# An antibody Fv against ribosomal protein S6e

## The starting interface

The starting design is an antibody Fv that sits on a surface made mostly of loops on 30S ribosomal protein S6e from Candidatus Marsarchaeota.

Target sequence: MVEFKIVVSYPDGKAETVIAKDKVATQLIGMKIGDVFDGSLIEKPGFEMVITGGSDSAGFPMVPFIQGGGLIRVLLRDKNGIARRVYRRGSLITESIVQINVKAKKKVEPNGN

Starting design: VH: QVQLQESGPGLVKPSETLSLTCTVSGFSVSLSWWHWVRQAPGKGLEWLGVITNLGYTNYNTPFTSRLTISVDTSKNQFSLKLSSVTAADTAVYYCAREYRGYFLHWGQGTLVTVSS VL: EIVLTQSPDFQSVTPKEKVTITCRASQSVLSLLHWYQQKPDQSPKLLIKHATTLNSGIPSRFSGSGSGTDFTLTINSLEAEDAATYYCQQAYRAPLTFGQGTKLEIK

The two are predicted to dock like this:
Amino acid sequence: MVEFKIVVSYPDGKAETVIAKDKVATQLIGMKIGDVFDGSLIEKPGFEMVITGGSDSAGFPMVPFIQGGGLIRVLLRDKNGIARRVYRRGSLITESIVQINVKAKKKVEPNGN
Amino acid sequence: QVQLQESGPGLVKPSETLSLTCTVSGFSVSLSWWHWVRQAPGKGLEWLGVITNLGYTNYNTPFTSRLTISVDTSKNQFSLKLSSVTAADTAVYYCAREYRGYFLHWGQGTLVTVSS
Amino acid sequence: EIVLTQSPDFQSVTPKEKVTITCRASQSVLSLLHWYQQKPDQSPKLLIKHATTLNSGIPSRFSGSGSGTDFTLTINSLEAEDAATYYCQQAYRAPLTFGQGTKLEIK
Repeated sequence: MVEFKIVVSYPDGKAETVIAKDKVATQLIGMKIGDVFDGSLIEKPGFEMVITGGSDSAGFPMVPFIQGGGLIRVLLRDKNGIARRVYRRGSLITESIVQINVKAKKKVEPNGN
Repeated sequence: QVQLQESGPGLVKPSETLSLTCTVSGFSVSLSWWHWVRQAPGKGLEWLGVITNLGYTNYNTPFTSRLTISVDTSKNQFSLKLSSVTAADTAVYYCAREYRGYFLHWGQGTLVTVSS
Repeated sequence: EIVLTQSPDFQSVTPKEKVTITCRASQSVLSLLHWYQQKPDQSPKLLIKHATTLNSGIPSRFSGSGSGTDFTLTINSLEAEDAATYYCQQAYRAPLTFGQGTKLEIK
């Protein structure tokens, strides 16, 4: 059974958590940071959802520059220039992920009738 | 529907740069991850690299010094440049659109021969 | 790098028989394993996505199973048009890799 907490950030600055289970969650497997899905998948019609990040079951954040879904130690510099080796999850949504962060964008109707 | 079409010279001289373009129709090049995959005659499939919809690239290890993948949004195209080619680079080159980790759409492939 | 090893490399098969092709990954790829069919002089065609899900338009005689490191593509009641080379591909970790291929021919 696959389940995700989807944290939706709306244009007005408000946020909401939606739980995706089973068939809905399975449709998110393989999506990546930067991918867009129709908000109707999570019962938010009228929005497109842009995947911005997430975290795995151990709390390690997903990053866009690691291909795949694996956990990798990477060398990152902090604001003081100090390089540290930290764990980061790849950009691909897998069963190892527990939270997915998305930004909701209102769908723009083509020149309307 | 989404269609991909490779184009470029079919013959490239050793030590020169192999340059291919994939023209995308039916889908915006800015909205997906785009891959290049090749297949030497009679051999298996070899992944070359990817450019993401966020502009990140990742190249297979043997190609990191020779390969460039780029996108031209104004032409709805992405491209491959492979420098310093040898006969070992003779292959059919495919462009592919990734969706959810799998290659859903493929170009028809173009044979590039590296020969004197 | 994750190595995918297919078995067999080649198989000559009789129509209507059940064919099983395996793919073993050198480390777990979870469910991020896909199967492609490639006929001579054609592009690969997606058959099975995420180990078990049949792609749209693919005949129901094709099925996939497995997770982690051991995966199987099954063709129930082989047809003549199924003569092709079959590849598994993992998307769990870059570099993305393919199995070496399994060629099926009709007896």

Numbering is sequential along each chain. Binder residues are marked heavy or light, and all others belong to the target. The heavy chain meets the Thr26–Gly34 and Pro64–Gln67 stretches, with heavy Glu98 forming a salt bridge to Lys32. The light chain lies against Ile29, Gln67, Gly69, Gly70 and the loop carrying Leu92, Thr94 and Glu95. All structures and outcomes here come from computation, not from experiment.

## CDR-L3 and CDR-H2 along Pro64–Ile72

Light R93L, in CDR-L3, is predicted to improve binding. The arginine only grazes Gly68, Gly70, Leu71 and Ile72, whereas leucine packs against Gly70 and Ile72. A nonpolar side chain probably suits this uncharged patch better than a long, charged one. Elsewhere, light Leu96 gains contact with Gln67, and heavy Arg100 stops packing against Gln27. This variant becomes the baseline.

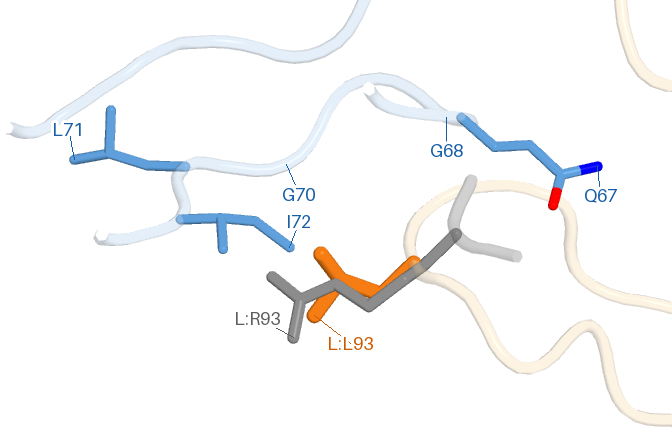
Light R93L beside Gly70, Leu71 and Ile72, with the old side chain gray, the new one orange and target residues blue. The close-ups each come from a single predicted structure, whose polar contacts are dashed; only those that persist from model to model count as bonds in the text.

Heavy Y56F, in CDR-H2, leaves predicted affinity about the same. Tyrosine rests on Phe65 in the baseline, and phenylalanine rests on Pro64 and Phe65. The ring appears to supply the contact, with little help from the hydroxyl. The baseline keeps tyrosine.

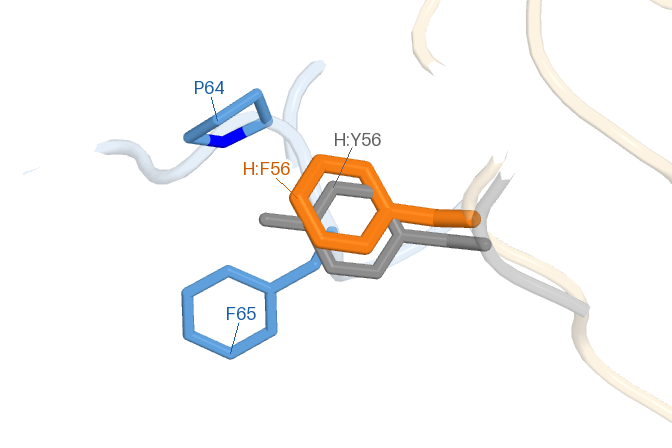
Heavy Y56F next to target Pro64 and Phe65.

With light Y92F, in CDR-L3, the modelled interaction is essentially unchanged. Either residue lies against Gly69 and Gly70 and hydrogen bonds to them backbone to backbone, an arrangement that needs no side-chain hydroxyl. The edit is not carried forward.

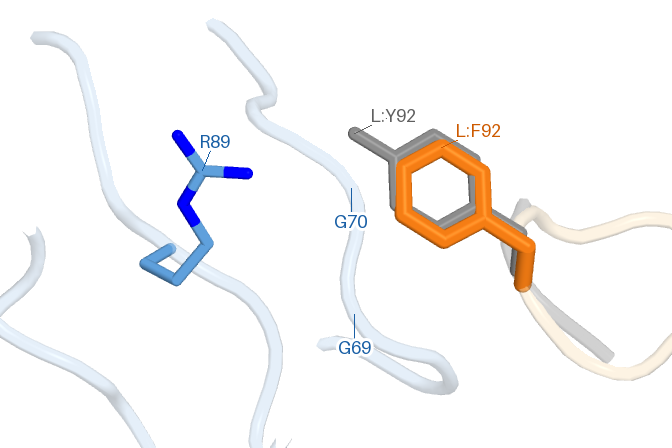
Light Y92F with target Gly69, Gly70 and Arg89.

## CDR-H3 and the light-chain loops

Heavy G101K, in CDR-H3, gives a far poorer predicted binder. Glycine sits just within reach of Gly30 and Leu92, and the lysine variant cannot be placed reliably on the target. There may be no room for a long side chain, or the loop may need the backbone freedom of glycine, which stays.

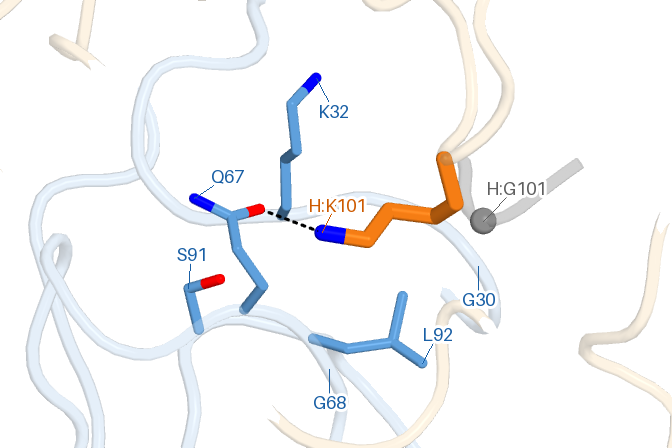
Heavy G101K among target Gly30, Lys32 and Leu92.

The light L93F variant performs on a par with the baseline in silico. Phenylalanine covers Gly70 and Ile72 as leucine does, while light Tyr92 picks up contact with Thr94. The patch seems to accept either hydrophobic shape without rewarding extra size, and leucine is retained.

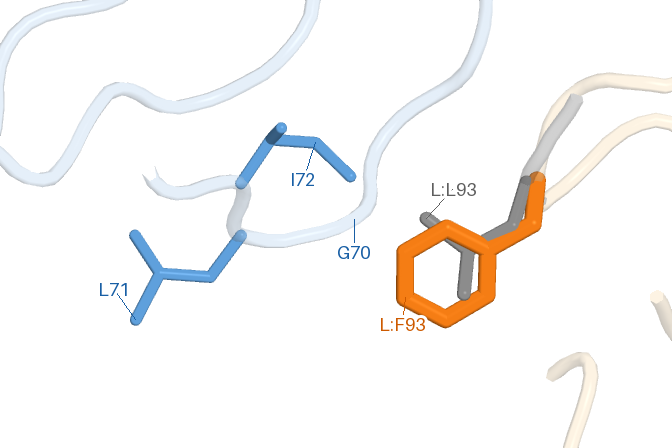
Light L93F beside target Gly70, Leu71 and Ile72.

Predicted affinity decreases sharply with light S31D, in CDR-L1. Serine hydrogen bonds to Glu95, while the aspartate variant has no dependable binding geometry. Replacing a hydrogen-bond donor with a carboxylate plausibly sets up repulsion from the glutamate. The edit is dropped.

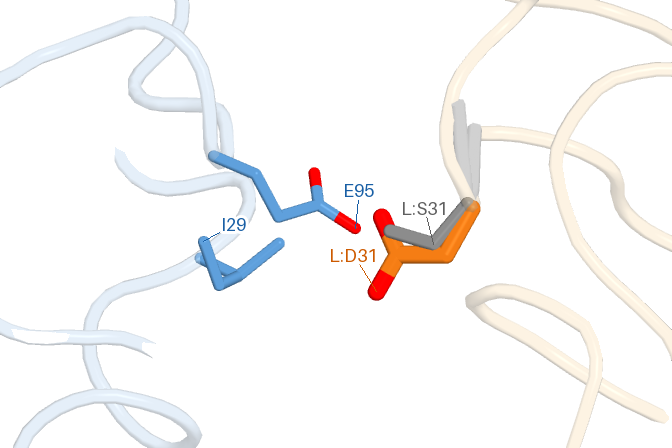
Light S31D laid onto the baseline's pose, with target Ile29 and Glu95.

Heavy R100T is predicted to impair binding severely. In CDR-H3, arginine donates hydrogen bonds to the backbone of Gln27 and Ile29 and lies along Gly30 and Met31. How the threonine variant would sit is uncertain, but a short, neutral side chain probably cannot reach those carbonyls. The baseline is unchanged.

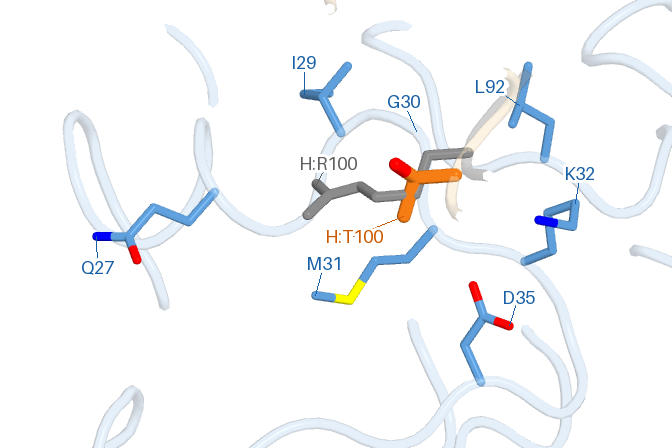
Heavy R100T with target Gln27, Ile29, Gly30 and Met31.

Heavy G101M underperforms by a wide margin in silico and is not kept. Glycine's faint contact with Gly30 and Leu92 gives way to a complex that cannot be modelled with confidence. Since methionine is neutral, charge alone is unlikely to explain the earlier lysine result.

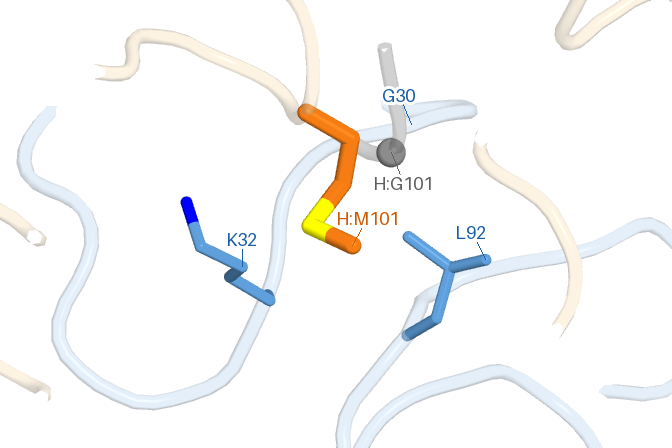
Heavy G101M near target Gly30, Lys32 and Leu92.

The modelled interaction gets weaker with light L32Y, in CDR-L1. Tyrosine keeps leucine's packing against Leu92 and Thr94, reaches Ile29 and hydrogen bonds to Glu95. Heavy Val50 and heavy Asn58 also gain packing against Gln67, and heavy Asn53 bonds to the Gly34 backbone. However, light Ser31 loses its bond to Glu95, light Leu30 leaves Thr94, and light Leu96 leaves Gln67. The larger ring may displace its neighbors at a cost the new contacts do not repay. Leucine stays.

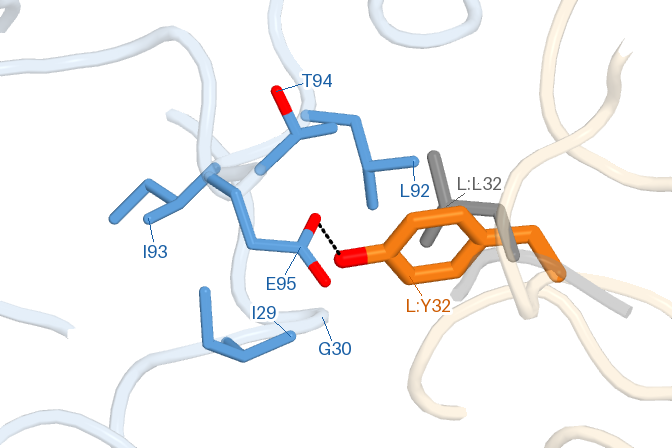
Light L32Y with target Ile29, Leu92, Thr94 and Glu95.

## CDR-H3 along Gln27–Lys32

Heavy E98H makes a much poorer predicted binder. The glutamate pairs with Lys32, and the histidine variant finds no convincing position on the target. Histidine is mostly neutral, so loss of the salt bridge is a likely contributor. Glutamate is retained.

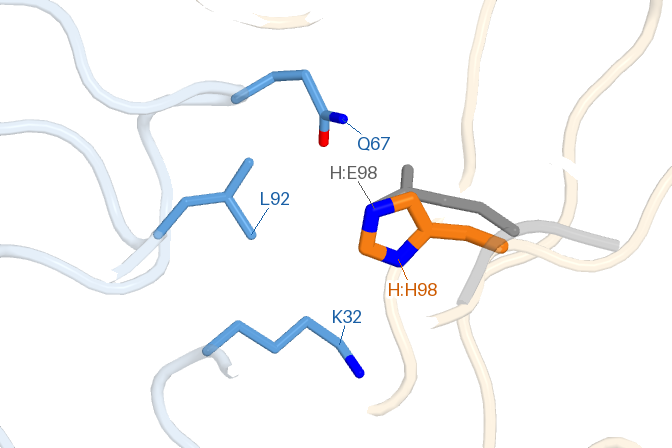
Heavy E98H with target Lys32, Gln67 and Leu92.

With heavy G101Q, predicted affinity decreases steeply. Glycine only brushes Gly30 and Leu92, yet the glutamine variant has no trustworthy placement. Charged, nonpolar and neutral polar replacements thus fare alike, which points to limited space or loop conformation. The baseline keeps glycine.

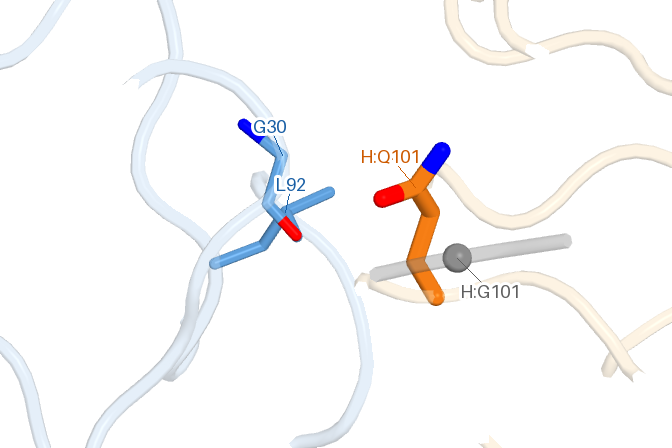
Heavy G101Q near target Gly30 and Leu92.

Heavy R100K outperforms the baseline in silico and replaces it. Lysine preserves the hydrogen bond to the Gln27 backbone and the packing along Gly30 and Met31, but gives up the bond to Ile29. The contacts do not explain the gain. Taken with the threonine result, it suggests that the position favors a long, positively charged donor.

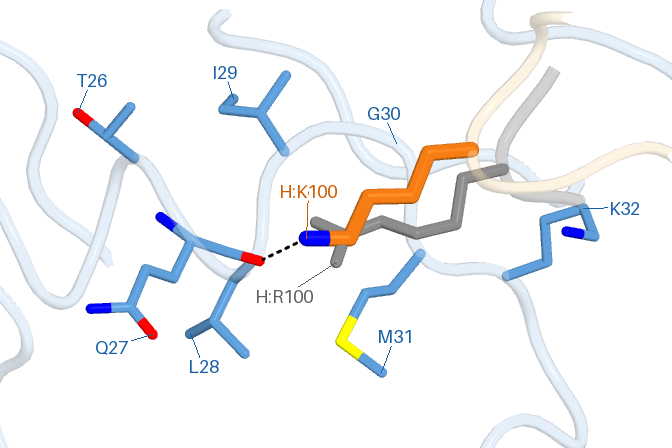
Heavy R100K along the target stretch from Thr26 to Lys32.

## The heavy chain around Gln67 and Lys32

Heavy N58Q, in CDR-H2, makes no appreciable difference to predicted binding. Asparagine hydrogen bonds to Gln67, while the longer glutamine bonds to that residue's backbone and packs against it. Heavy Trp47 loses its own contact with Gln67, so the changes may offset each other. Asparagine remains.

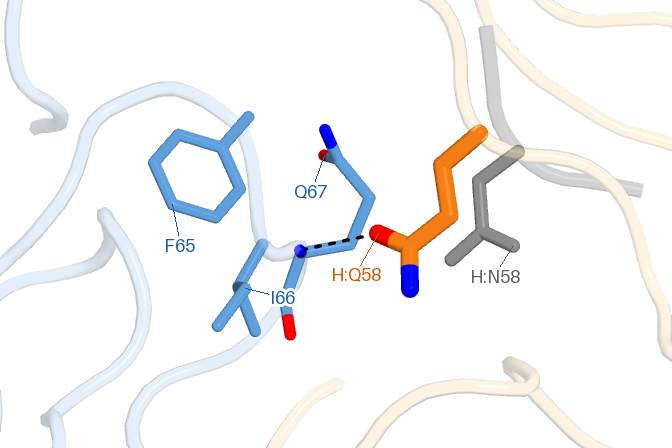
Heavy N58Q beside target Phe65, Ile66 and Gln67.

The modelled interaction gets far stronger with heavy W33S, in CDR-H1. Tryptophan presses against Lys32 and Gln67, whereas serine hydrogen bonds to Lys32. Heavy Val50 now meets Gln67, and heavy Leu54 settles onto Ile33 and Gly34. In exchange, Gln67 loses its packing with heavy Trp47 and light Ala94 and its hydrogen bond with heavy Asn58. Removing the bulky ring may let CDR-H2 move closer while giving the lysine a polar partner. This variant becomes the baseline.

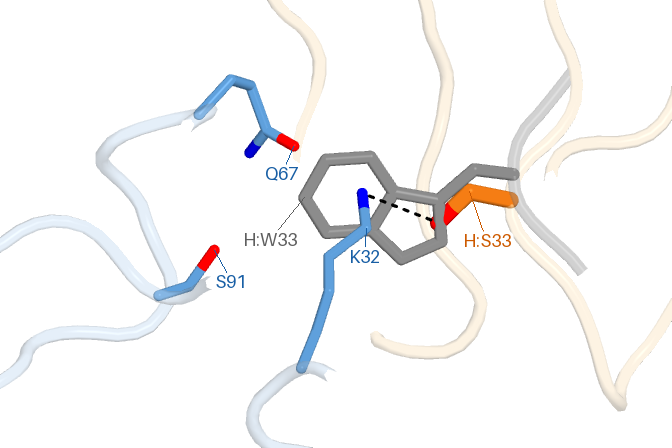
Heavy W33S with target Lys32, Gln67 and Ser91.

Heavy E98W is predicted to impair binding. Tryptophan packs against Lys32 in place of the salt bridge, and heavy Asn53 gains a hydrogen bond to the same lysine. These contacts apparently do not make up for the missing negative charge, in keeping with the histidine result. The edit is not adopted.

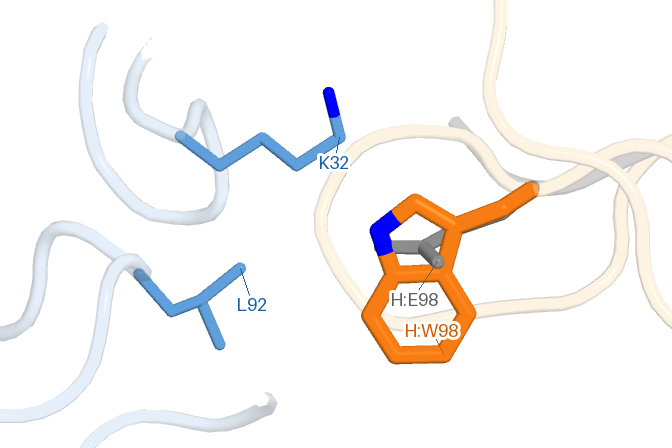
Heavy E98W beside target Lys32 and Leu92.

## The interface as a whole

The best design in the series combines light R93L, heavy R100K and heavy W33S. It is a far better predicted binder than the start, and its interface is modelled with confidence.

Final design: VH: QVQLQESGPGLVKPSETLSLTCTVSGFSVSLSSWHWVRQAPGKGLEWLGVITNLGYTNYNTPFTSRLTISVDTSKNQFSLKLSSVTAADTAVYYCAREYKGYFLHWGQGTLVTVSS VL: EIVLTQSPDFQSVTPKEKVTITCRASQSVLSLLHWYQQKPDQSPKLLIKHATTLNSGIPSRFSGSGSGTDFTLTINSLEAEDAATYYCQQAYLAPLTFGQGTKLEIK

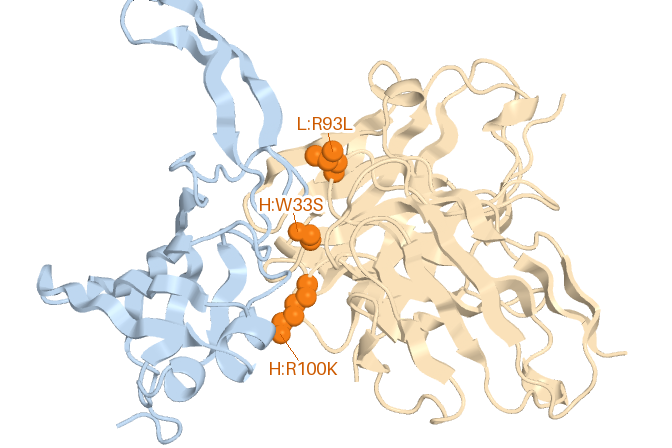
The final complex, with the target pale blue, the binder pale orange and the side chains from light R93L, heavy R100K and heavy W33S as orange spheres.

The predictions favor polar partners for the target's Gln27–Lys32 stretch. Lys32 is best served by a carboxylate at heavy position 98 and a small hydrogen-bonding residue at heavy 33. The Gln27 backbone suits a long, positive side chain at heavy 100, with lysine ahead of arginine, and glycine is preferred at heavy 101.

Around this center, they favor nonpolar packing: leucine or phenylalanine at light 93 against Ile72, leucine at light 32 against Leu92 and Thr94, and an aromatic ring at heavy 56 against Phe65. Tyrosine and phenylalanine serve equally at light 92, whose backbone pairs with Gly69 and Gly70.

The predictions argue against removing the charge at heavy 98, shortening heavy 100 to threonine, or placing a long side chain at heavy 101. They also disfavor bulky rings at heavy 33 and light 32, arginine at light 93, and an acidic residue at light 31 near Glu95.